# Antibody Fv designs against periplasmic mercury ion-binding protein

Target, periplasmic mercury ion-binding protein from Pseudomonadota: MRLTILLALALPPLLSFAGTPRTVMLDVRSMDCAVCPITIRKALERVPGVNEAKVDFDRKTATVTYDPERATPDALIQATTQVGYPSTLHP

Starting Fv, numbered sequentially along each chain: VH: EVQLVQSGAEVKKPGESLKISCKGSGYTFTDFFIGWVRQMPGKGLEWMGVIDLDDSETRYSPSFQGQVTISADKSISTAYLQWSSLKASDTAMYYCARDTPIMIEDYAIPLLEVWGKGTTVTVSS VL: QSVLTQPPSASGTPGQRVTISCSGSSSIFGRGNVYWYQQLPGTAPKLFIYRKNNRPSGVPDRFSGSKSGTSASLAISGLRSEDEADYYCAAVDGSDQAAVFGTGTKVTVL

This is the structural model for those sequences.
Amino acid sequence: MRLTILLALALPPLLSFAGTPRTVMLDVRSMDCAVCPITIRKALERVPGVNEAKVDFDRKTATVTYDPERATPDALIQATTQVGYPSTLHP
Amino acid sequence: EVQLVQSGAEVKKPGESLKISCKGSGYTFTDFFIGWVRQMPGKGLEWMGVIDLDDSETRYSPSFQGQVTISADKSISTAYLQWSSLKASDTAMYYCARDTPIMIEDYAIPLLEVWGKGTTVTVSS
Amino acid sequence: QSVLTQPPSASGTPGQRVTISCSGSSSIFGRGNVYWYQQLPGTAPKLFIYRKNNRPSGVPDRFSGSKSGTSASLAISGLRSEDEADYYCAAVDGSDQAAVFGTGTKVTVL
Repeated sequence: MRLTILLALALPPLLSFAGTPRTVMLDVRSMDCAVCPITIRKALERVPGVNEAKVDFDRKTATVTYDPERATPDALIQATTQVGYPSTLHP
Repeated sequence: EVQLVQSGAEVKKPGESLKISCKGSGYTFTDFFIGWVRQMPGKGLEWMGVIDLDDSETRYSPSFQGQVTISADKSISTAYLQWSSLKASDTAMYYCARDTPIMIEDYAIPLLEVWGKGTTVTVSS
Repeated sequence: QSVLTQPPSASGTPGQRVTISCSGSSSIFGRGNVYWYQQLPGTAPKLFIYRKNNRPSGVPDRFSGSKSGTSASLAISGLRSEDEADYYCAAVDGSDQAAVFGTGTKVTVL
């Protein structure tokens, strides 16, 4: 009987050393089309260090969870602005 | 010059499968979304869903979720609408349309919407 | 399922002003802008008004839009025979992030 051992090189689960994720909300008032939320979300997801972006069409907001060692609120604002959706940090 | 060319009319029986196509030309296909719109005979327009051609992510109207499949083949600049089992109630005109904002003064504005001529689908026994 | 309601028909004589209403729930109209499409008989729809009252290039300025609360209007001033078509409003249902078309209005030029 041949024992096939799949040597799973366990990648170390080391992203926990990246610190506690932060969550910010952006106001994106120009969001007014059916595909707008998709474009905004993907622009935010392309920012290195972004874990999750949730877009709320009704509130005109994007809520972003990110690694503060890899991303900043200014980088998030720049990402949406570059695809035509200027944003500001929600107070 | 920007065009969406849809496949020809279809006559089908209930239970048959069908895949209709929408080919884009005159622009960078993967920079845009393609939406699908149904118009039943003598009825209004119904938004069915959209595909982001960059990564093939789809979004469906709740009325059409699980009823059709939207897909694309980026290598030939073509989007698809597909049924696994047609019903007589699928008899309609089906339009594809390019659905994306364009940039003006650093803002995305949905100024242009290009439509195909439509594909008539007739499902009868 | 969200609905944008339009009158089924409207009519006028050449040169008259015709208005078409579009009404919906506050969940649709309070959150986004309104778009209008013209569909000539036997043809695909064409975008005529976007973001409440803007016209794409090539759409005559006798077409105008407005939006107030839970209602929107398309106005056609100086009605012409070539304006005989079906007209649809459209908006976004934010809860589904999906487009919704109105029920449609057939405009007849008498």

All structures and outcomes described here were predicted computationally, and none was measured.

## Heavy-chain E57->R

With E57->R, the design ranked far worse than the starting Fv, which remained the reference. Heavy-chain E57, in CDR-H2, had formed salt bridges with target R41 and K42. The new complex could not be modelled reliably, but reversing the charge probably turned that attraction into repulsion.

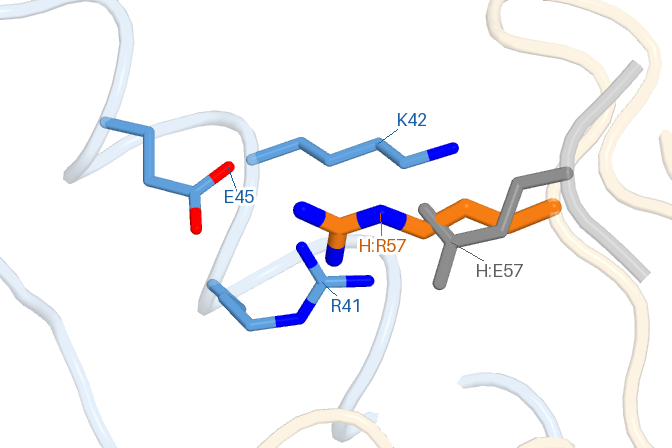
Heavy-chain E57->R (old side chain gray, new orange) with target R41, K42 and E45 (blue). Dashes in these pictures mark polar contacts in a single prediction; the text goes by what most predictions agree on, which may be fewer bonds.

## Heavy-chain Y107->F; light-chain R51->N and A99->V

This design came out far behind in the prediction and was dropped. Heavy-chain Y107 had rested against target P86, light-chain R51 had formed a salt bridge with target D32, and light-chain A99 had grazed target A34. Losing the charge pair may have contributed, but no dependable structure emerged.

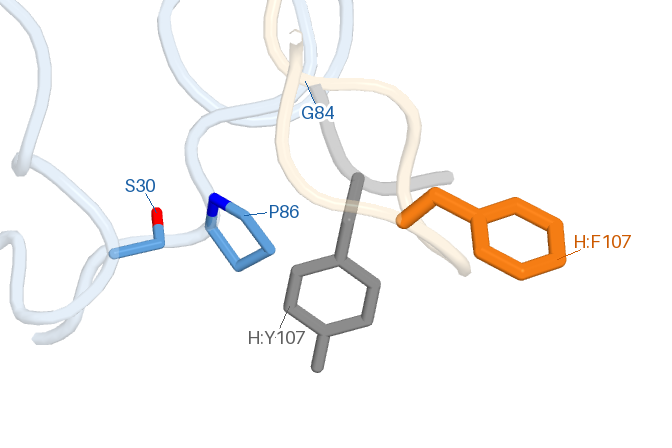
Heavy-chain Y107->F with target S30, G84 and P86.

## Heavy-chain Y107->N; light-chain Y35->T and A98->E

These edits were expected to reduce affinity sharply and were discarded. They removed the heavy-chain Y107 ring from target P86, shortened light-chain Y35, which had hydrogen-bonded to the target D32 backbone, and put a charge near target A34. The smaller side chains may not have reached their partners, although the binding geometry was uncertain.

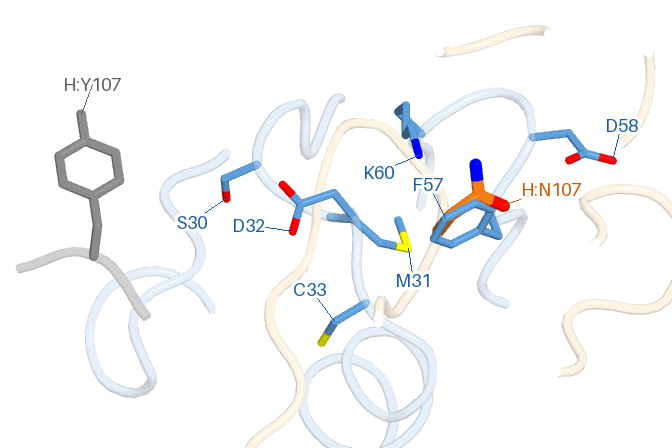
Heavy-chain Y107->N with target S30 to C33, F57, D58 and K60.

## Heavy-chain P101->K

With P101->K, the design ranked better and became the reference. This CDR-H3 proline had only brushed target V35 and Y85, whereas the lysine backbone hydrogen-bonded to target T39. Heavy-chain M103 gained a backbone hydrogen bond with target V83, while light-chain R51 lost packing against target D32 but kept its salt bridge. Proline lacks an amide hydrogen and restricts loop shape, so the benefit may have come from freeing the backbone.

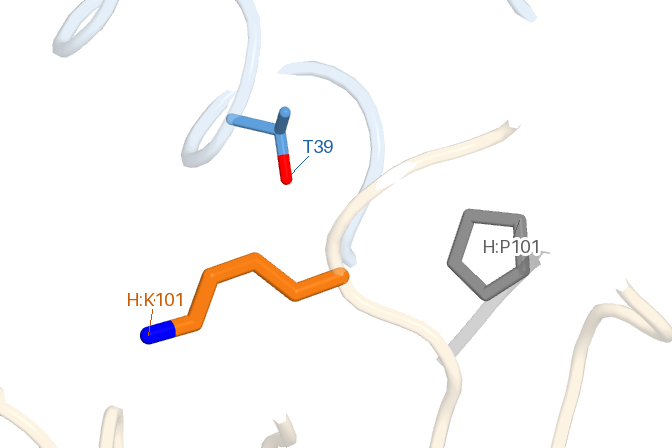
Heavy-chain P101->K with target T39.

## Heavy-chain E57->Q; light-chain R51->H and G94->P

Expected to be a much weaker binder, this design was set aside. Heavy-chain E57 had paired with target R41 and K42, and light-chain R51 with target D32, while light-chain G94 had skimmed target F57 and D58. No reliable complex was obtained, but glutamine and a mostly neutral histidine would probably sacrifice the salt bridges at both sites.

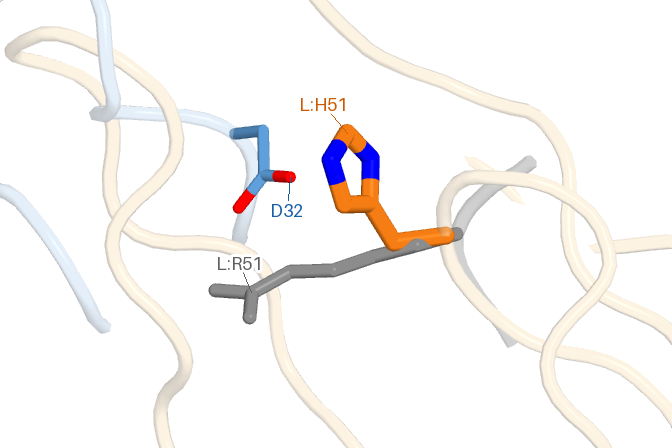
Light-chain R51->H with target D32.

## Heavy-chain F33->I and E57->D; light-chain A99->I

The combination ranked far worse, leaving the reference unchanged. Heavy-chain F33, in CDR-H1, had covered target V35 and I38, and light-chain A99 had lain beside target A34. Aspartate preserved the charge of heavy-chain E57 but may have been too short for target R41 and K42. Without a trustworthy structure or separate edits, the cause stayed open.

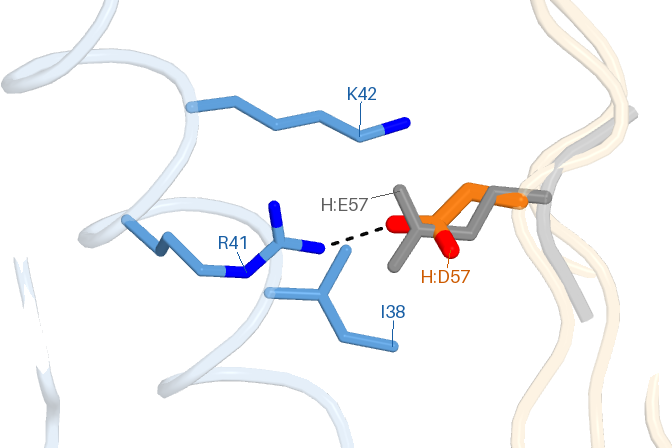
Heavy-chain E57->D with target I38, R41 and K42.

## Heavy-chain K101->R; light-chain S27->N and G94->S

Together these edits were expected to hurt and were not kept. Heavy-chain R101 retained the backbone bond to target T39 but approached the like-charged target R46. Light-chain N27 lost a marginal contact with target D58, while light-chain S94 settled against target F57 and D58. Light-chain N33, R51 and Q97 also gained packing, so repulsion at the arginine may have outweighed several added contacts.

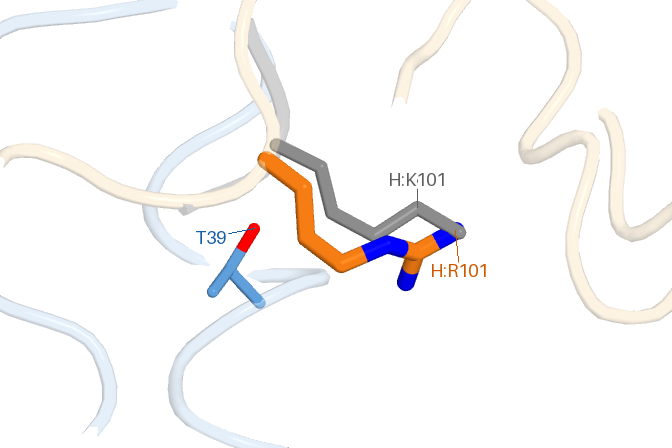
Heavy-chain K101->R with target T39.

## Heavy-chain I109->T

With I109->T, the design ranked about level with the reference and was not adopted. Neither side chain made a steady contact from this CDR-H3 position. Heavy-chain R59 gained a hydrogen bond to the target A34 backbone, and light-chain N33 and R51 packed against target D32, without evident benefit.

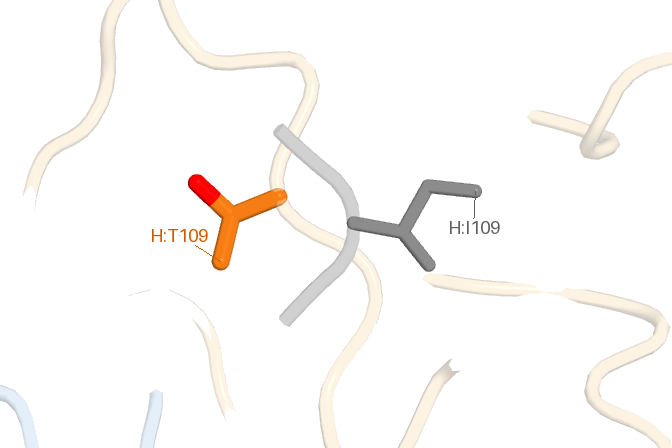
Heavy-chain I109->T, with no target residue near enough to show.

## Heavy-chain D55->E; light-chain G32->K and Y35->D

The prediction put this design far behind, and the reference stood. Heavy-chain D55 had formed a salt bridge with target K42, light-chain G32 had bordered target K60, and light-chain Y35 had bonded to the target D32 backbone. Both light-chain edits could have brought like charges together, though the Fv could not be placed with confidence.

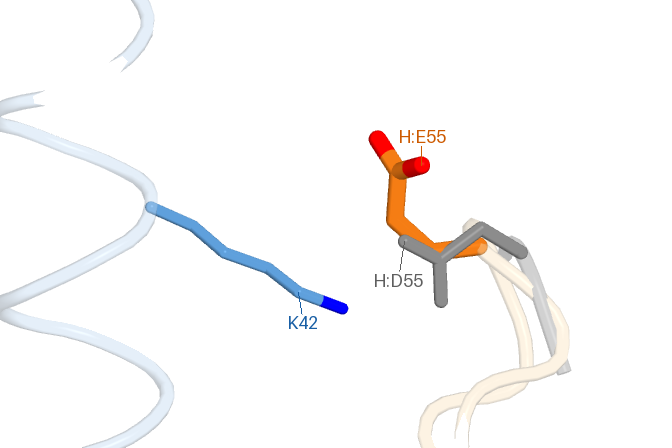
Heavy-chain D55->E with target K42.

## Heavy-chain Y107->T and I109->T; light-chain Q97->V

These edits were expected to enhance affinity, and all were carried forward. Neither heavy-chain position made steady contact in the reference or the new design. In CDR-L3, light-chain Q97 had touched target P37 and hydrogen-bonded to the target V55 backbone; valine gave up that bond and nestled against target A34, P37 and F57. A nonpolar side chain plausibly suited this patch, although its effect was not isolated.

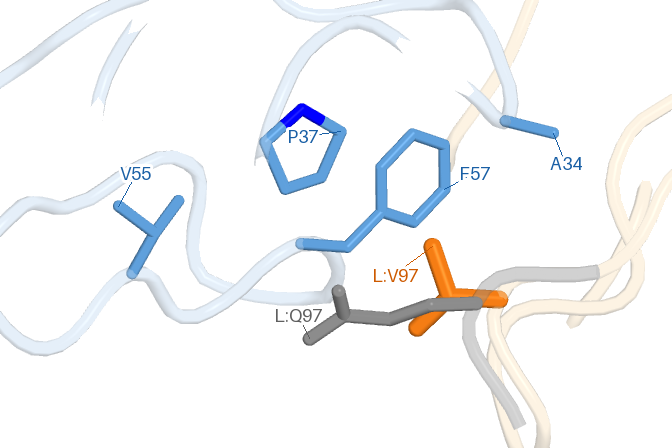
Light-chain Q97->V with target A34, P37, V55 and F57.

## Heavy-chain K101->S; light-chain G32->Y and Y35->I

This design ranked much worse and was discarded. The heavy-chain K101 backbone had bonded to target T39. Light-chain G32 had only grazed target D32 and K60, and light-chain Y35, by this stage, target D32 and C33. These contacts did not explain so large a drop, and the new binding arrangement was unresolved.

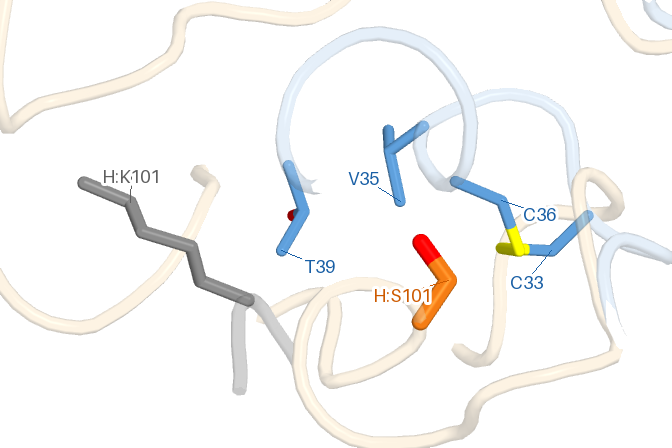
Heavy-chain K101->S with target C33, V35, C36 and T39.

## Light-chain G32->N, R51->N and G94->Y

The resulting Fv was expected to be a weaker binder and was not retained. Where the glycines had made only glancing contact, light-chain N32 met target F57 and hydrogen-bonded to target K60, and light-chain Y94 lay against target F57 and D58. However, light-chain position 51 lost its salt bridge with target D32, and light-chain R31 its backbone bond to target K60. Those losses may have outweighed the gains.

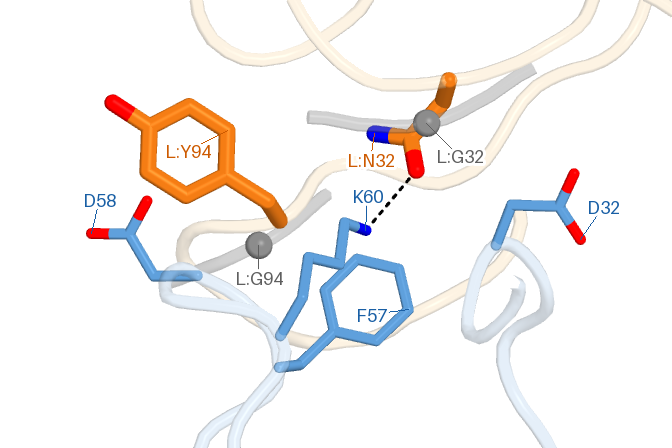
Light-chain G94->Y and G32->N with target D32, F57, D58 and K60.

## Heavy-chain V50->Y and M103->P; light-chain N33->P

This set was expected to hurt greatly and was dropped. Heavy-chain V50 had contacted target V35, heavy-chain M103 had made backbone hydrogen bonds with target V83 and G84, and light-chain N33 had bonded to target D32. The prolines could have disrupted these bonds and tyrosine could have crowded the interface, but no reliable structure showed either.

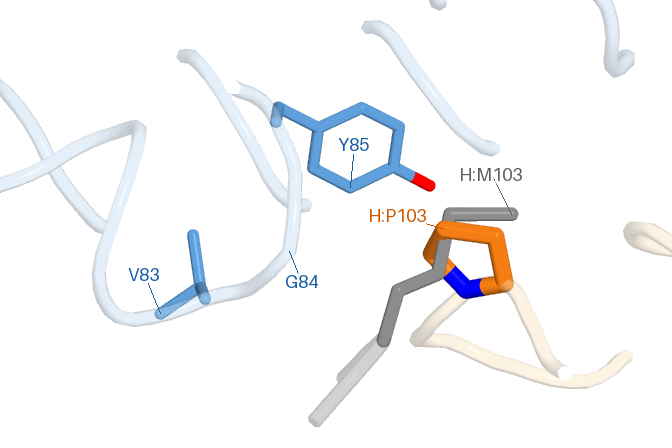
Heavy-chain M103->P with target V83, G84 and Y85.

## Heavy-chain P110->Y and L111->P; light-chain N33->S

This design came out ahead in the prediction and became the reference. Neither heavy-chain position steadily touched the target before or after. Light-chain S33 kept the asparagine's hydrogen bond and packing with target D32, and light-chain R51 gained a bond to the target S30 backbone. Moving the proline may have reshaped CDR-H3, but the contacts offered little explanation.

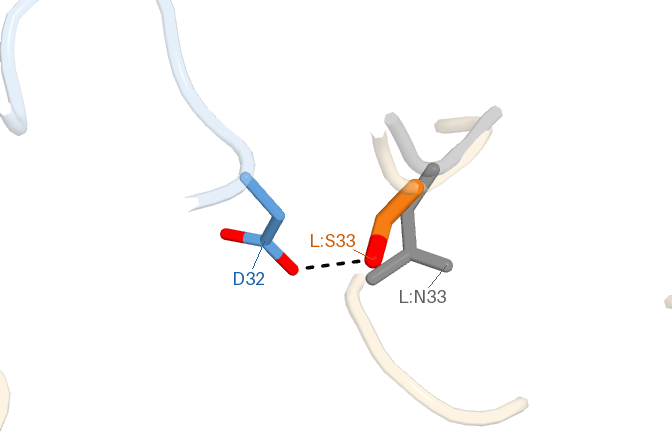
Light-chain N33->S with target D32.

## Heavy-chain D99->Y; light-chain G32->N and G94->S

Expected to be a stronger binder, this design replaced the reference. Heavy-chain Y99 lay against target V35, as aspartate had, perhaps suiting that nonpolar residue better. Replacing loosely contacting glycines, light-chain N32 and S94 both packed against target F57; the former also hydrogen-bonded to target K60, and the latter touched target D58. Each had appeared in a design that ranked worse, suggesting that the accompanying edits mattered.

CDR-H3 contacts also shifted. Heavy-chain K101 exchanged its bond to target T39 for one to the target V83 backbone, heavy-chain T107 reached target S30 and P86, and heavy-chain I102 and M103 lost contacts with target V83.

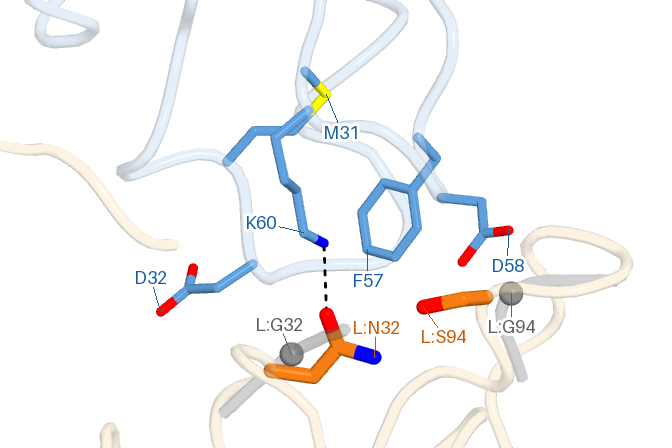
Light-chain G32->N and G94->S with target M31, D32, F57, D58 and K60.

## Heavy-chain D55->R and T107->I; light-chain R31->D

These edits ranked far worse and were rejected. Heavy-chain D55 had paired with target K42, heavy-chain T107 had rested on target S30 and P86, and light-chain R31 on target K60. The predicted placement was unreliable, but arginine facing target K42 was a plausible source of repulsion.

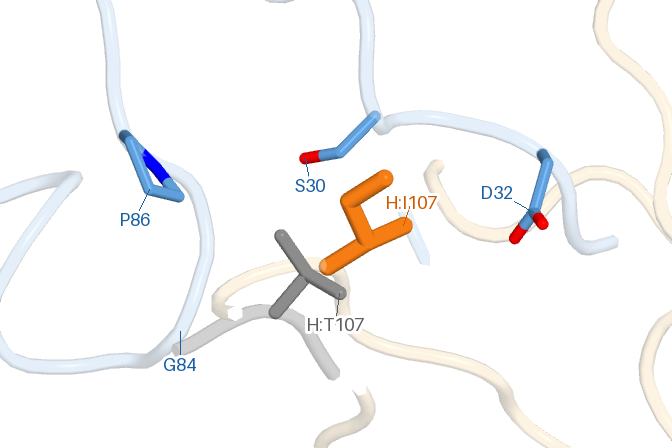
Heavy-chain T107->I with target S30, D32, G84 and P86.

## Final design and target preferences

The best design ranked far better than the start. It carried heavy-chain D99->Y, P101->K, Y107->T, I109->T, P110->Y and L111->P, with light-chain G32->N, N33->S, G94->S and Q97->V.

Final Fv: VH: EVQLVQSGAEVKKPGESLKISCKGSGYTFTDFFIGWVRQMPGKGLEWMGVIDLDDSETRYSPSFQGQVTISADKSISTAYLQWSSLKASDTAMYYCARYTKIMIEDTATYPLEVWGKGTTVTVSS VL: QSVLTQPPSASGTPGQRVTISCSGSSSIFGRNSVYWYQQLPGTAPKLFIYRKNNRPSGVPDRFSGSKSGTSASLAISGLRSEDEADYYCAAVDSSDVAAVFGTGTKVTVL

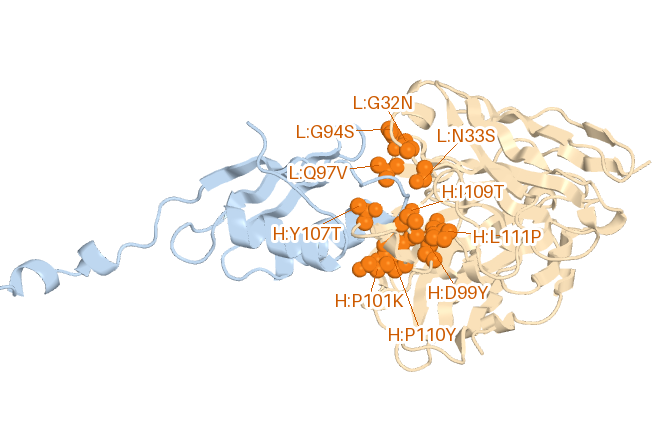
The final complex, with the target pale blue, the binder pale orange and the changed side chains as orange spheres.

The predictions favored complementary charges: acidic heavy-chain D52, D55 and E57 facing target K42, with E57 also reaching target R41, and basic light-chain R51 facing target D32.

They also favored aromatic or aliphatic cover, with heavy-chain F33, V50, Y99 and Y110 around target V35, and light-chain V92 and V97 on target F57. Small polar light-chain N32, S33 and S94 served the surface around target D32, F57, D58 and K60. In CDR-H3, heavy-chain K101 and A108 bonded to the backbone of target V83 and G84, respectively. Heavy-chain T109 and Y110, without steady contacts when introduced, hydrogen-bonded to target D32 and T39 in the final model.

The clearest thing to avoid was positive charge facing target R41 and K42. Designs also fell behind whenever they replaced heavy-chain D55 or E57, replaced light-chain Y35 or R51, enlarged light-chain A99, or put proline at hydrogen-bonding positions, though nearly all of that evidence came from combined edits.